Biochemist: The target is thioredoxin: MADNVIIITQDELDEVRSNNPKLVVDCWADWCGPCRLLTPILEKLAQDYAGRITFAKMNVDENQEAAQRFRIMAIPTILVFKDGKVVDQLIGLMPREDIEEVLRKHF

The starting design is a 65-residue minibinder: GEEEERRLDQYMFFSGMLRAMIFNYDGPPEEAIEKGRKMAEKIEDEELREEMLKLLEELIKMRYQ

Here is the predicted structure of the unmutated complex.
Amino acid sequence: MADNVIIITQDELDEVRSNNPKLVVDCWADWCGPCRLLTPILEKLAQDYAGRITFAKMNVDENQEAAQRFRIMAIPTILVFKDGKVVDQLIGLMPREDIEEVLRKHF
Amino acid sequence: GEEEERRLDQYMFFSGMLRAMIFNYDGPPEEAIEKGRKMAEKIEDEELREEMLKLLEELIKMRYQ
């Protein structure tokens, strides 16, 4: 189940966004309470969208240069990549329906 | 230029993480404060480090005062 959400590092991010035309990256930290609540929502989405949209998680404590590059200033933050470029971001914990609305907008 | 943009990126990230640590930490307040202090103390840029340590003190006051 959780295997549908890939764990990426900042060194992998450029390759992953280049190879995955529809990519969603959850930026999180282990001490972040709301981040833990978002995880099962993203796991279910990754399962339901397998083969169509790639879901990943990137820990901001371990990947601070990328988090700074993408101007992450709150967690959780979901970055939405289309064809390798950020087209949207979602800040904070939200229900699945709100995430899907953004996915429909871009994908 | 690039230096100003990089400094802005760092400021936004660290200030955001300190706010999240003080207000959204899953654990005791003492652990949140210590984690925030350790993050700020590791900042290489001396001026930014001073700014973030000062910000941390203000956030602690806001939350726990």
């Amino acid at each position: 189940m959780a295997d549908n959400v890939i764990i990426i590092t900042q060194d992998e991010l450029d390759e992953v966004r280049s190879n995955n035309p529809k990519l969603v990256v959850d930026c999180w930290a282990d001490w972040c309470g709301p981040c833990r609540l978002l995880t099962p929502i993203l796991e279910k989405l990754a399962q339901d969208y397998a083969g169509r949209i790639t879901f990943a998680k990137m820990n901001v404590d371990e990947n601070q240069e990328a988090a700074q590059r993408f101007r992450i200033m709150a967690i959780p933050t979901i970055l939405v990549f289309k064809d390798g470029k950020v087209v949207d971001q979602l800040i904070g914990l939200m229900p699945r329906e709100d995430i899907e609305e953004v996915l429909r907008k871009h994908f | 230029g690039e230096e100003e943009e990089r400094r802005l990126d760092q400021y936004m990230f660290f200030s955001g993480m300190l706010r999240a640590m003080i207000f959204n930490y899953d654990g005791p307040p003492e652990e949140a404060i210590e984690k925030g202090r350790k993050m700020a103390e590791k900042i290489e840029d001396e001026e930014l480090r001073e700014e973030m340590l000062k910000l941390l003190e203000e956030l602690i006051k806001m939350r726990y005062q």

Where do they meet?

Structural biologist: The structures and binding outcomes here are all predictions, with no measurements behind them. The binder's first helix lays Met17, Ala20 and Met21 against target Trp31, joined by Tyr25 from the next loop and Lys35 from the second helix. Binder Phe13 sits against target Val60, Gln64, Ala67 and Gln68, binder Met12 meets target Met73, and binder Asp9 forms a salt bridge with target Arg71. In the binder's loop, Asn24 and Asp26 make backbone hydrogen bonds to target Gly33 and Trp31, respectively, and Asp26 also pairs with target Arg36.

Biochemist: With that design as the parent, what do E51K and M52K do together?

Structural biologist: Computed binding drops sharply, so the parent stays. Both positions lie in the binder's third helix without steady target contacts, yet the variant cannot be placed reliably on thioredoxin. Direct contacts don't explain the loss.

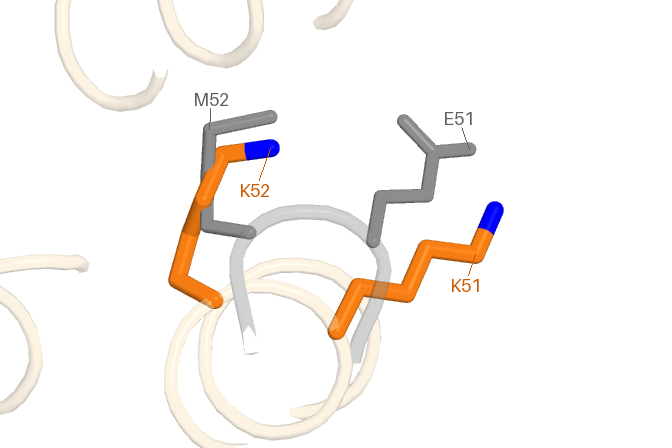
Binder substitutions E51K and M52K, with old side chains gray and new ones orange; target residues, blue in close-ups, are too distant to appear here. Each close-up shows one of several predicted models, with close polar atoms joined by dashes; the text goes by what most predictions agree on, which may be fewer bonds.

Biochemist: What about G36A with R37Y?

Structural biologist: The pair is predicted to be advantageous, and this variant becomes the parent. Neither second-helix position holds a target contact before or after. Alanine generally favors a helix more than glycine does, so a steadier fold is plausible, but either substitution could be responsible.

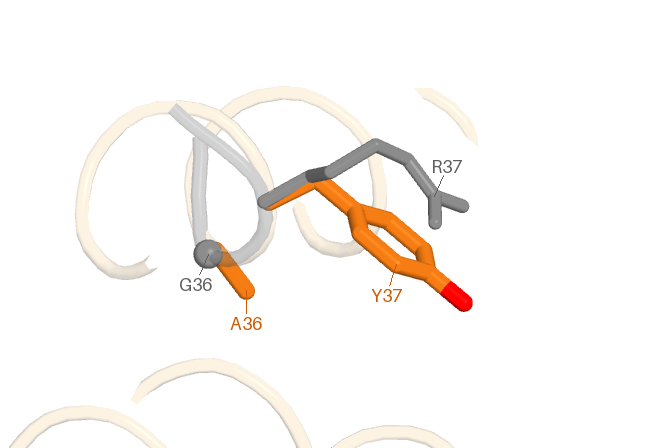
Binder substitutions G36A and R37Y, with no target residue near enough to draw.

Biochemist: How does F13L fare?

Structural biologist: It is predicted to be severely damaging. The parent's phenylalanine lies against target Val60, Gln64, Ala67 and Gln68, whereas leucine yields no convincing bound arrangement. Leucine is hydrophobic too, which suggests that this patch needs the ring's size or flat shape.

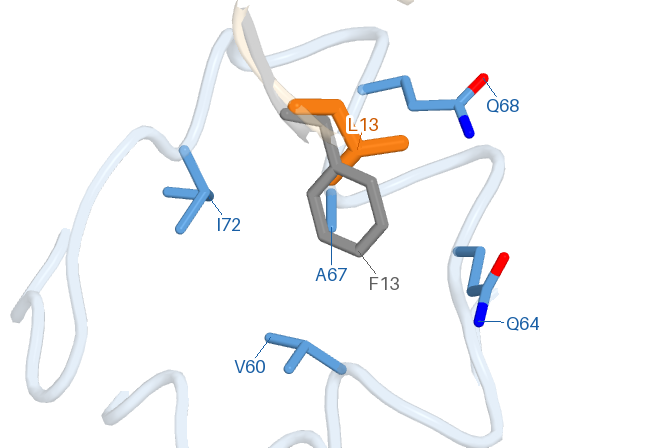
F13L laid onto the parent's pose, beside target Val60, Gln64, Ala67, Gln68 and Ile72.

Biochemist: And if E5D accompanies F13L?

Structural biologist: Computed binding again falls far below the parent's. Glu5, in the binder's first helix, only grazes target Arg71, and the variant's placement is too uncertain to describe new contacts. Shortening that acidic side chain evidently doesn't rescue F13L.

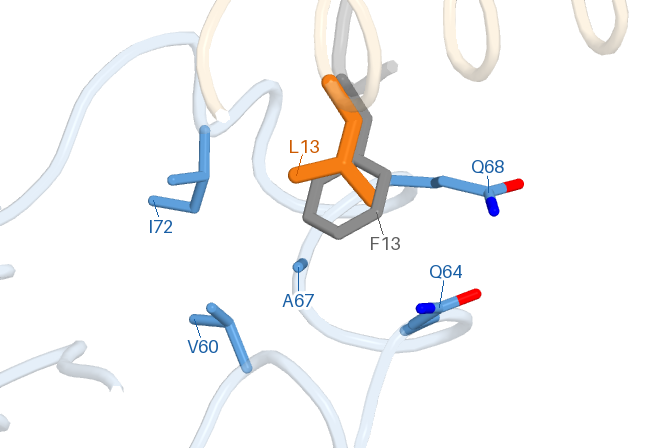
F13L with target Val60, Gln64, Ala67, Gln68 and Ile72.

Biochemist: What happens with E5R and A20G?

Structural biologist: They are predicted to be tolerated, without a gain, so the parent stays. Binder Arg5 now rests against target Arg71, bringing like charges together, while Gly20 gives up most of alanine's contact with target Trp31. Binder Asp9 loses its packing with target Gln68, and binder Asp26 loses its backbone bond to Trp31 and its packing with target Arg36. The contacts don't reveal why this costs so little.

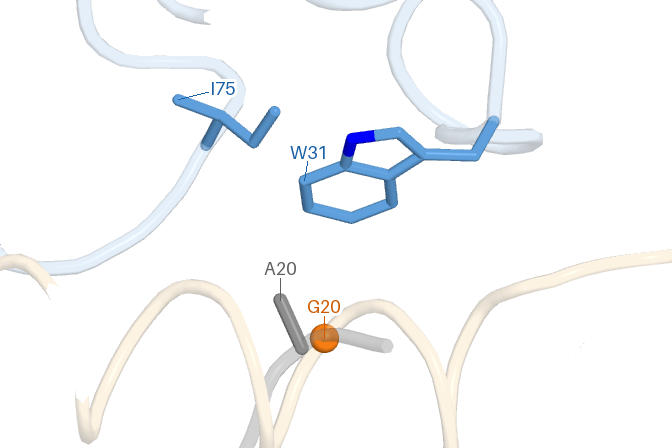
A20G beside target Trp31 and Ile75.

Biochemist: What do F14Q and M17I give?

Structural biologist: Computed binding goes down. Binder position 14 only brushes target Gln64 and Gln68 with either side chain. Binder Met17 spans target Trp31, Ala74 and Ile75, but isoleucine misses Ala74. A shorter, branched side chain may fit less well there, although F14Q could also contribute.

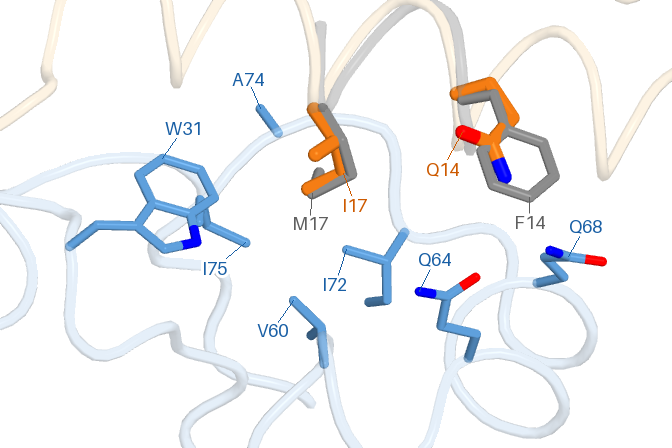
M17I and F14Q with target residues including Trp31, Gln64, Gln68, Ala74 and Ile75.

Biochemist: And M21D alone?

Structural biologist: The prediction is a large loss of binding. Binder Met21 lies against target Trp31, and with aspartate no dependable complex emerges. A short, charged side chain is probably a poor replacement for a flexible, nonpolar one beside the indole ring.

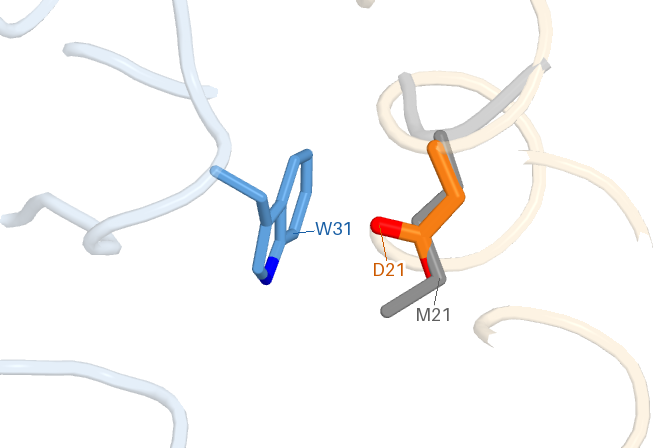
M21D laid onto the parent's pose, next to target Trp31.

Biochemist: How about A20I with D26E?

Structural biologist: That combination is predicted to be damaging. Binder Ile20 keeps target Trp31 and also reaches Ala74 and Ile75, while binder Glu26 retains the backbone bond to Trp31 and the salt bridge to target Arg36. However, binder Asn24 loses its backbone bond to target Gly33. Extra bulk at either position may shift the loop, outweighing the added packing.

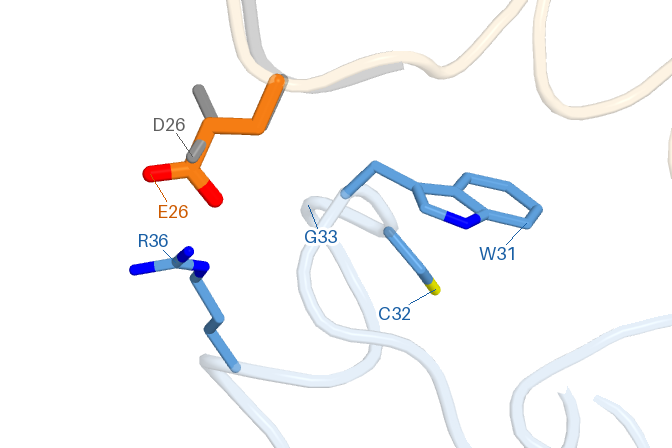
D26E with target Trp31, Cys32, Gly33 and Arg36.

Biochemist: What comes of G1S and Q10A?

Structural biologist: Computed binding goes up, and both substitutions pass into the new parent. The binder's first residue has no lasting target contact in either form, and position 10, in the first helix, just skims target Gln68 before and after. Alanine's helical preference might help, but the contacts don't account for the gain.

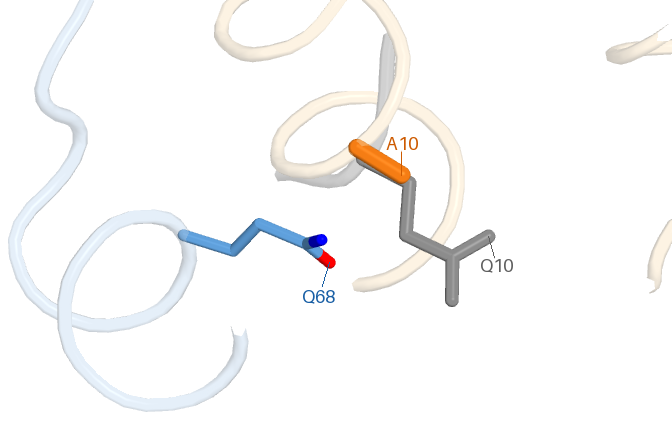
Q10A near target Gln68.

Biochemist: What about D9S together with G16S?

Structural biologist: Predicted binding falls steeply. Binder Ser9 loses aspartate's salt bridge to target Arg71 and most of its contact with Gln68. Binder Ser16 packs against target Met73 and hydrogen-bonds to its backbone, where glycine hardly reaches, and binder Phe14 and Met17 gain packing too. Meanwhile, the binder's loop loses its backbone bonds to target Gly33 and Trp31 and its contact with Pro34. The new contacts apparently cannot repay these losses.

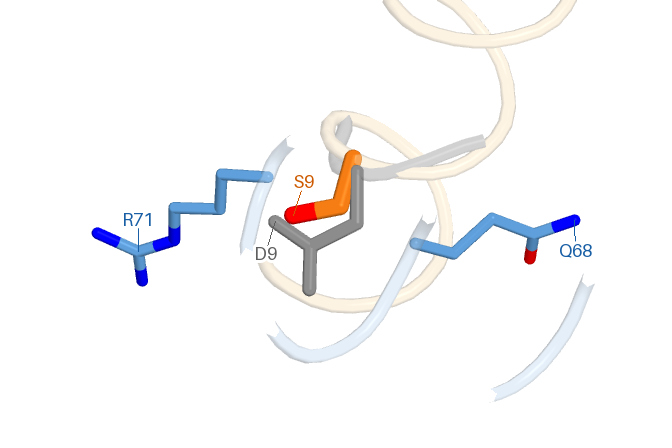
D9S with target Gln68 and Arg71.

Biochemist: How does K35W compare with the parent?

Structural biologist: It is predicted to be highly damaging. Both side chains reach from the binder's second helix to target Trp31, and binder Met17 gains contact with target Met73. But the loop again loses its backbone bonds and its contact with target Pro34. The bulky ring may push that loop out of position.

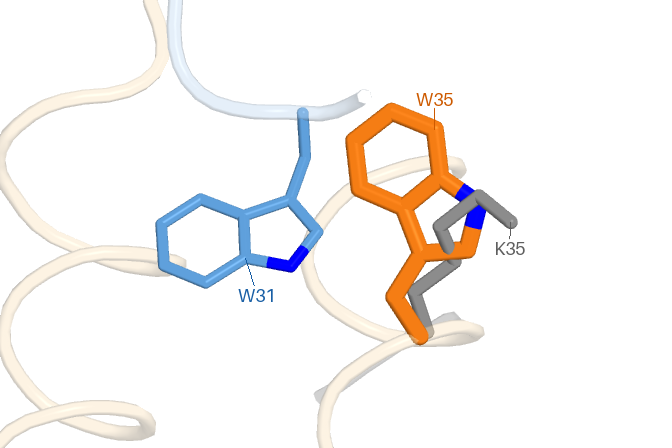
K35W beside target Trp31.

Biochemist: What is the effect of M12L with F13H?

Structural biologist: Computed binding goes down a long way. Binder Leu12 touches target Arg71 and Met73, as methionine does in this parent. Binder His13 keeps target Ala67 and Gln68 and adds a hydrogen bond to the Ile72 backbone, but lets go of Val60 and Gln64. The smaller, more polar ring may cover this patch poorly, though its effect isn't separated from that of M12L.

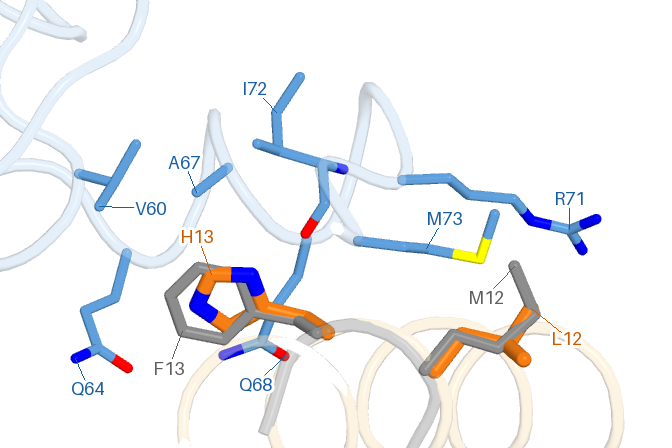
F13H and M12L with target Val60, Gln64, Ala67, Gln68, Arg71, Ile72 and Met73.

Biochemist: And F13M by itself?

Structural biologist: This substitution is predicted to be very damaging. Phenylalanine's packing against target Val60 and the neighboring helix gives way to a complex with no trustworthy arrangement. As with leucine, nonpolar character alone seems insufficient.

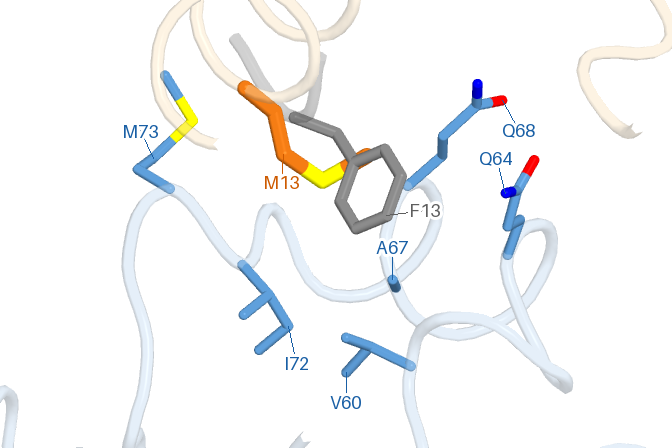
F13M with target Val60, Gln64, Ala67, Gln68, Ile72 and Met73.

Biochemist: What does M52K do on its own?

Structural biologist: Computed binding rises, making this variant the parent. Neither methionine nor lysine at this third-helix position keeps contact with the target, so the interface offers no explanation. The earlier loss with E51K and M52K may therefore come from E51K or from the pairing, although the parent also differs between those comparisons.

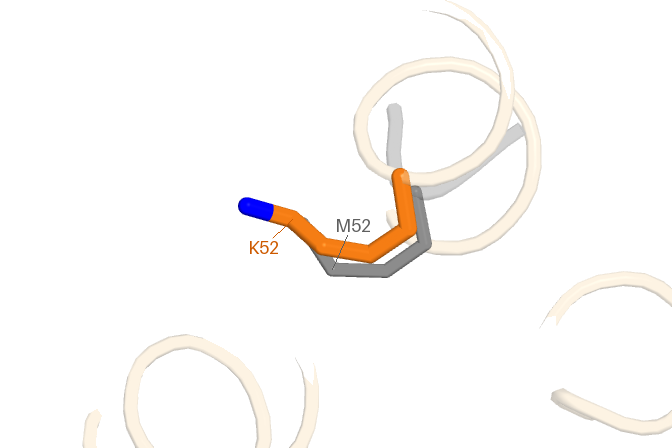
Binder substitution M52K, with no target residue close enough to show.

Biochemist: How do F13D and F14H fare?

Structural biologist: They bring a steep decline in computed binding. Binder Phe13 is closely packed in the parent and Phe14 only skirts target Gln64 and Gln68, while the variant has no reliable placement. Exchanging the Phe13 ring for a small charged group is a likely cause, given the other results there, but F14H may add to it.

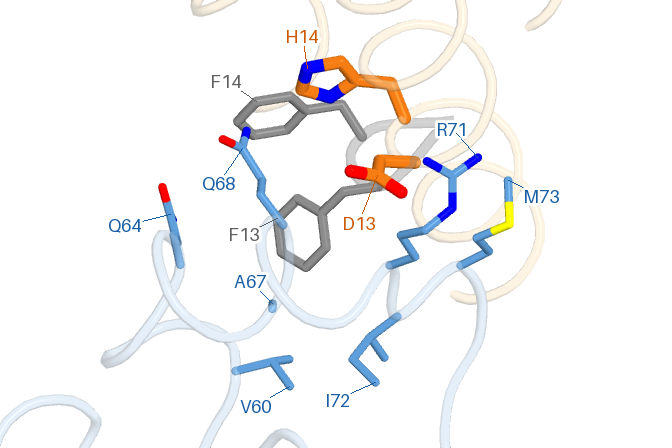
F13D and F14H with target residues including Val60, Gln64, Ala67 and Gln68.

Biochemist: What about M12V and N24M?

Structural biologist: Together they are predicted to be strongly damaging. Binder Val12 keeps target Met73 and adds Arg71, while binder Met24 preserves the backbone bond to target Gly33 and the packing with Pro34. Binder Leu8 and Asp26 even gain packing, so the contacts leave this result unexplained. Valine's weak helical preference or asparagine's suitability for turns could matter.

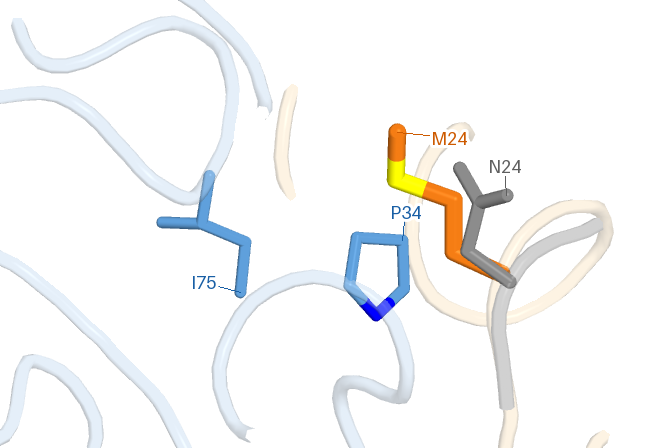
N24M with target Pro34 and Ile75.

Biochemist: And A20G alone?

Structural biologist: Computed binding is essentially unchanged, and the parent is retained. Removing the methyl group leaves only a glancing contact with target Trp31, while binder Asp26 gains packing against target Gly33. That methyl appears dispensable, consistent with the earlier variant containing A20G.

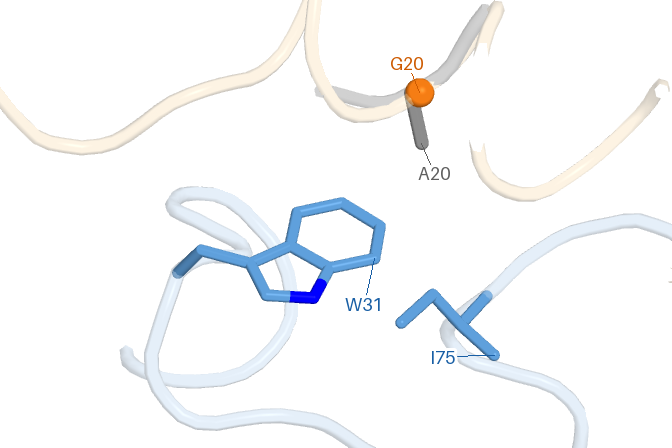
A20G near target Trp31 and Ile75.

Biochemist: What does A10K do?

Structural biologist: It is predicted to be tolerated, with no clear benefit, and isn't carried forward. Lysine lies against target Gln68, which alanine scarcely reaches, and binder Asp26 adds packing with target Arg36. Extra contact here seems to be worth little.

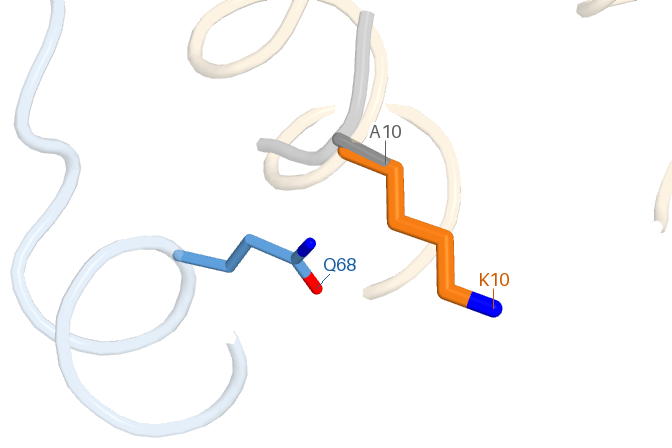
A10K beside target Gln68.

Biochemist: Which design is best overall?

Structural biologist: The one carrying G1S, Q10A, G36A, R37Y and M52K. Its computed binding is far above the starting design's, and its interface is confidently predicted.

Its sequence is: SEEEERRLDAYMFFSGMLRAMIFNYDGPPEEAIEKAYKMAEKIEDEELREEKLKLLEELIKMRYQ

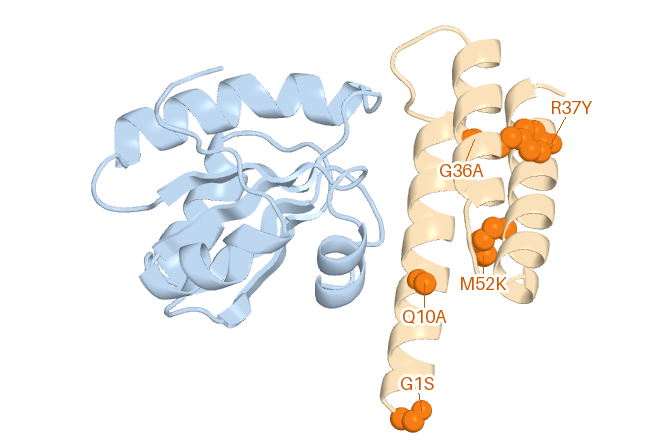
The whole final complex, with the target pale blue, the binder pale orange and side chains that differ from the start as orange spheres.

Biochemist: So what does thioredoxin want from a binder?

Structural biologist: The predictions favor keeping the central contacts intact, since the gains all come from positions with little or no target contact. The clearest preference is for phenylalanine at binder position 13, against target Val60, Gln64, Ala67 and Gln68. Around target Trp31, they favor flexible, nonpolar methionines at binder positions 17 and 21, with a small residue, alanine or glycine, at 20.

They also favor binder Asp9 and Asp26 opposite target Arg71 and Arg36, binder Met12 against target Met73, and a loop in which binder Asn24 and Asp26 bond to the backbone of target Gly33 and Trp31. The side-chain preferences at binder positions 9, 12, 17, 24 and 26 are less certain because they rest on paired substitutions.

The predictions argue against replacing binder Phe13, putting aspartate at 21, pairing lysines at 51 and 52, or adding bulk near target Trp31 that may disturb the loop's backbone bonds, as with tryptophan at binder position 35.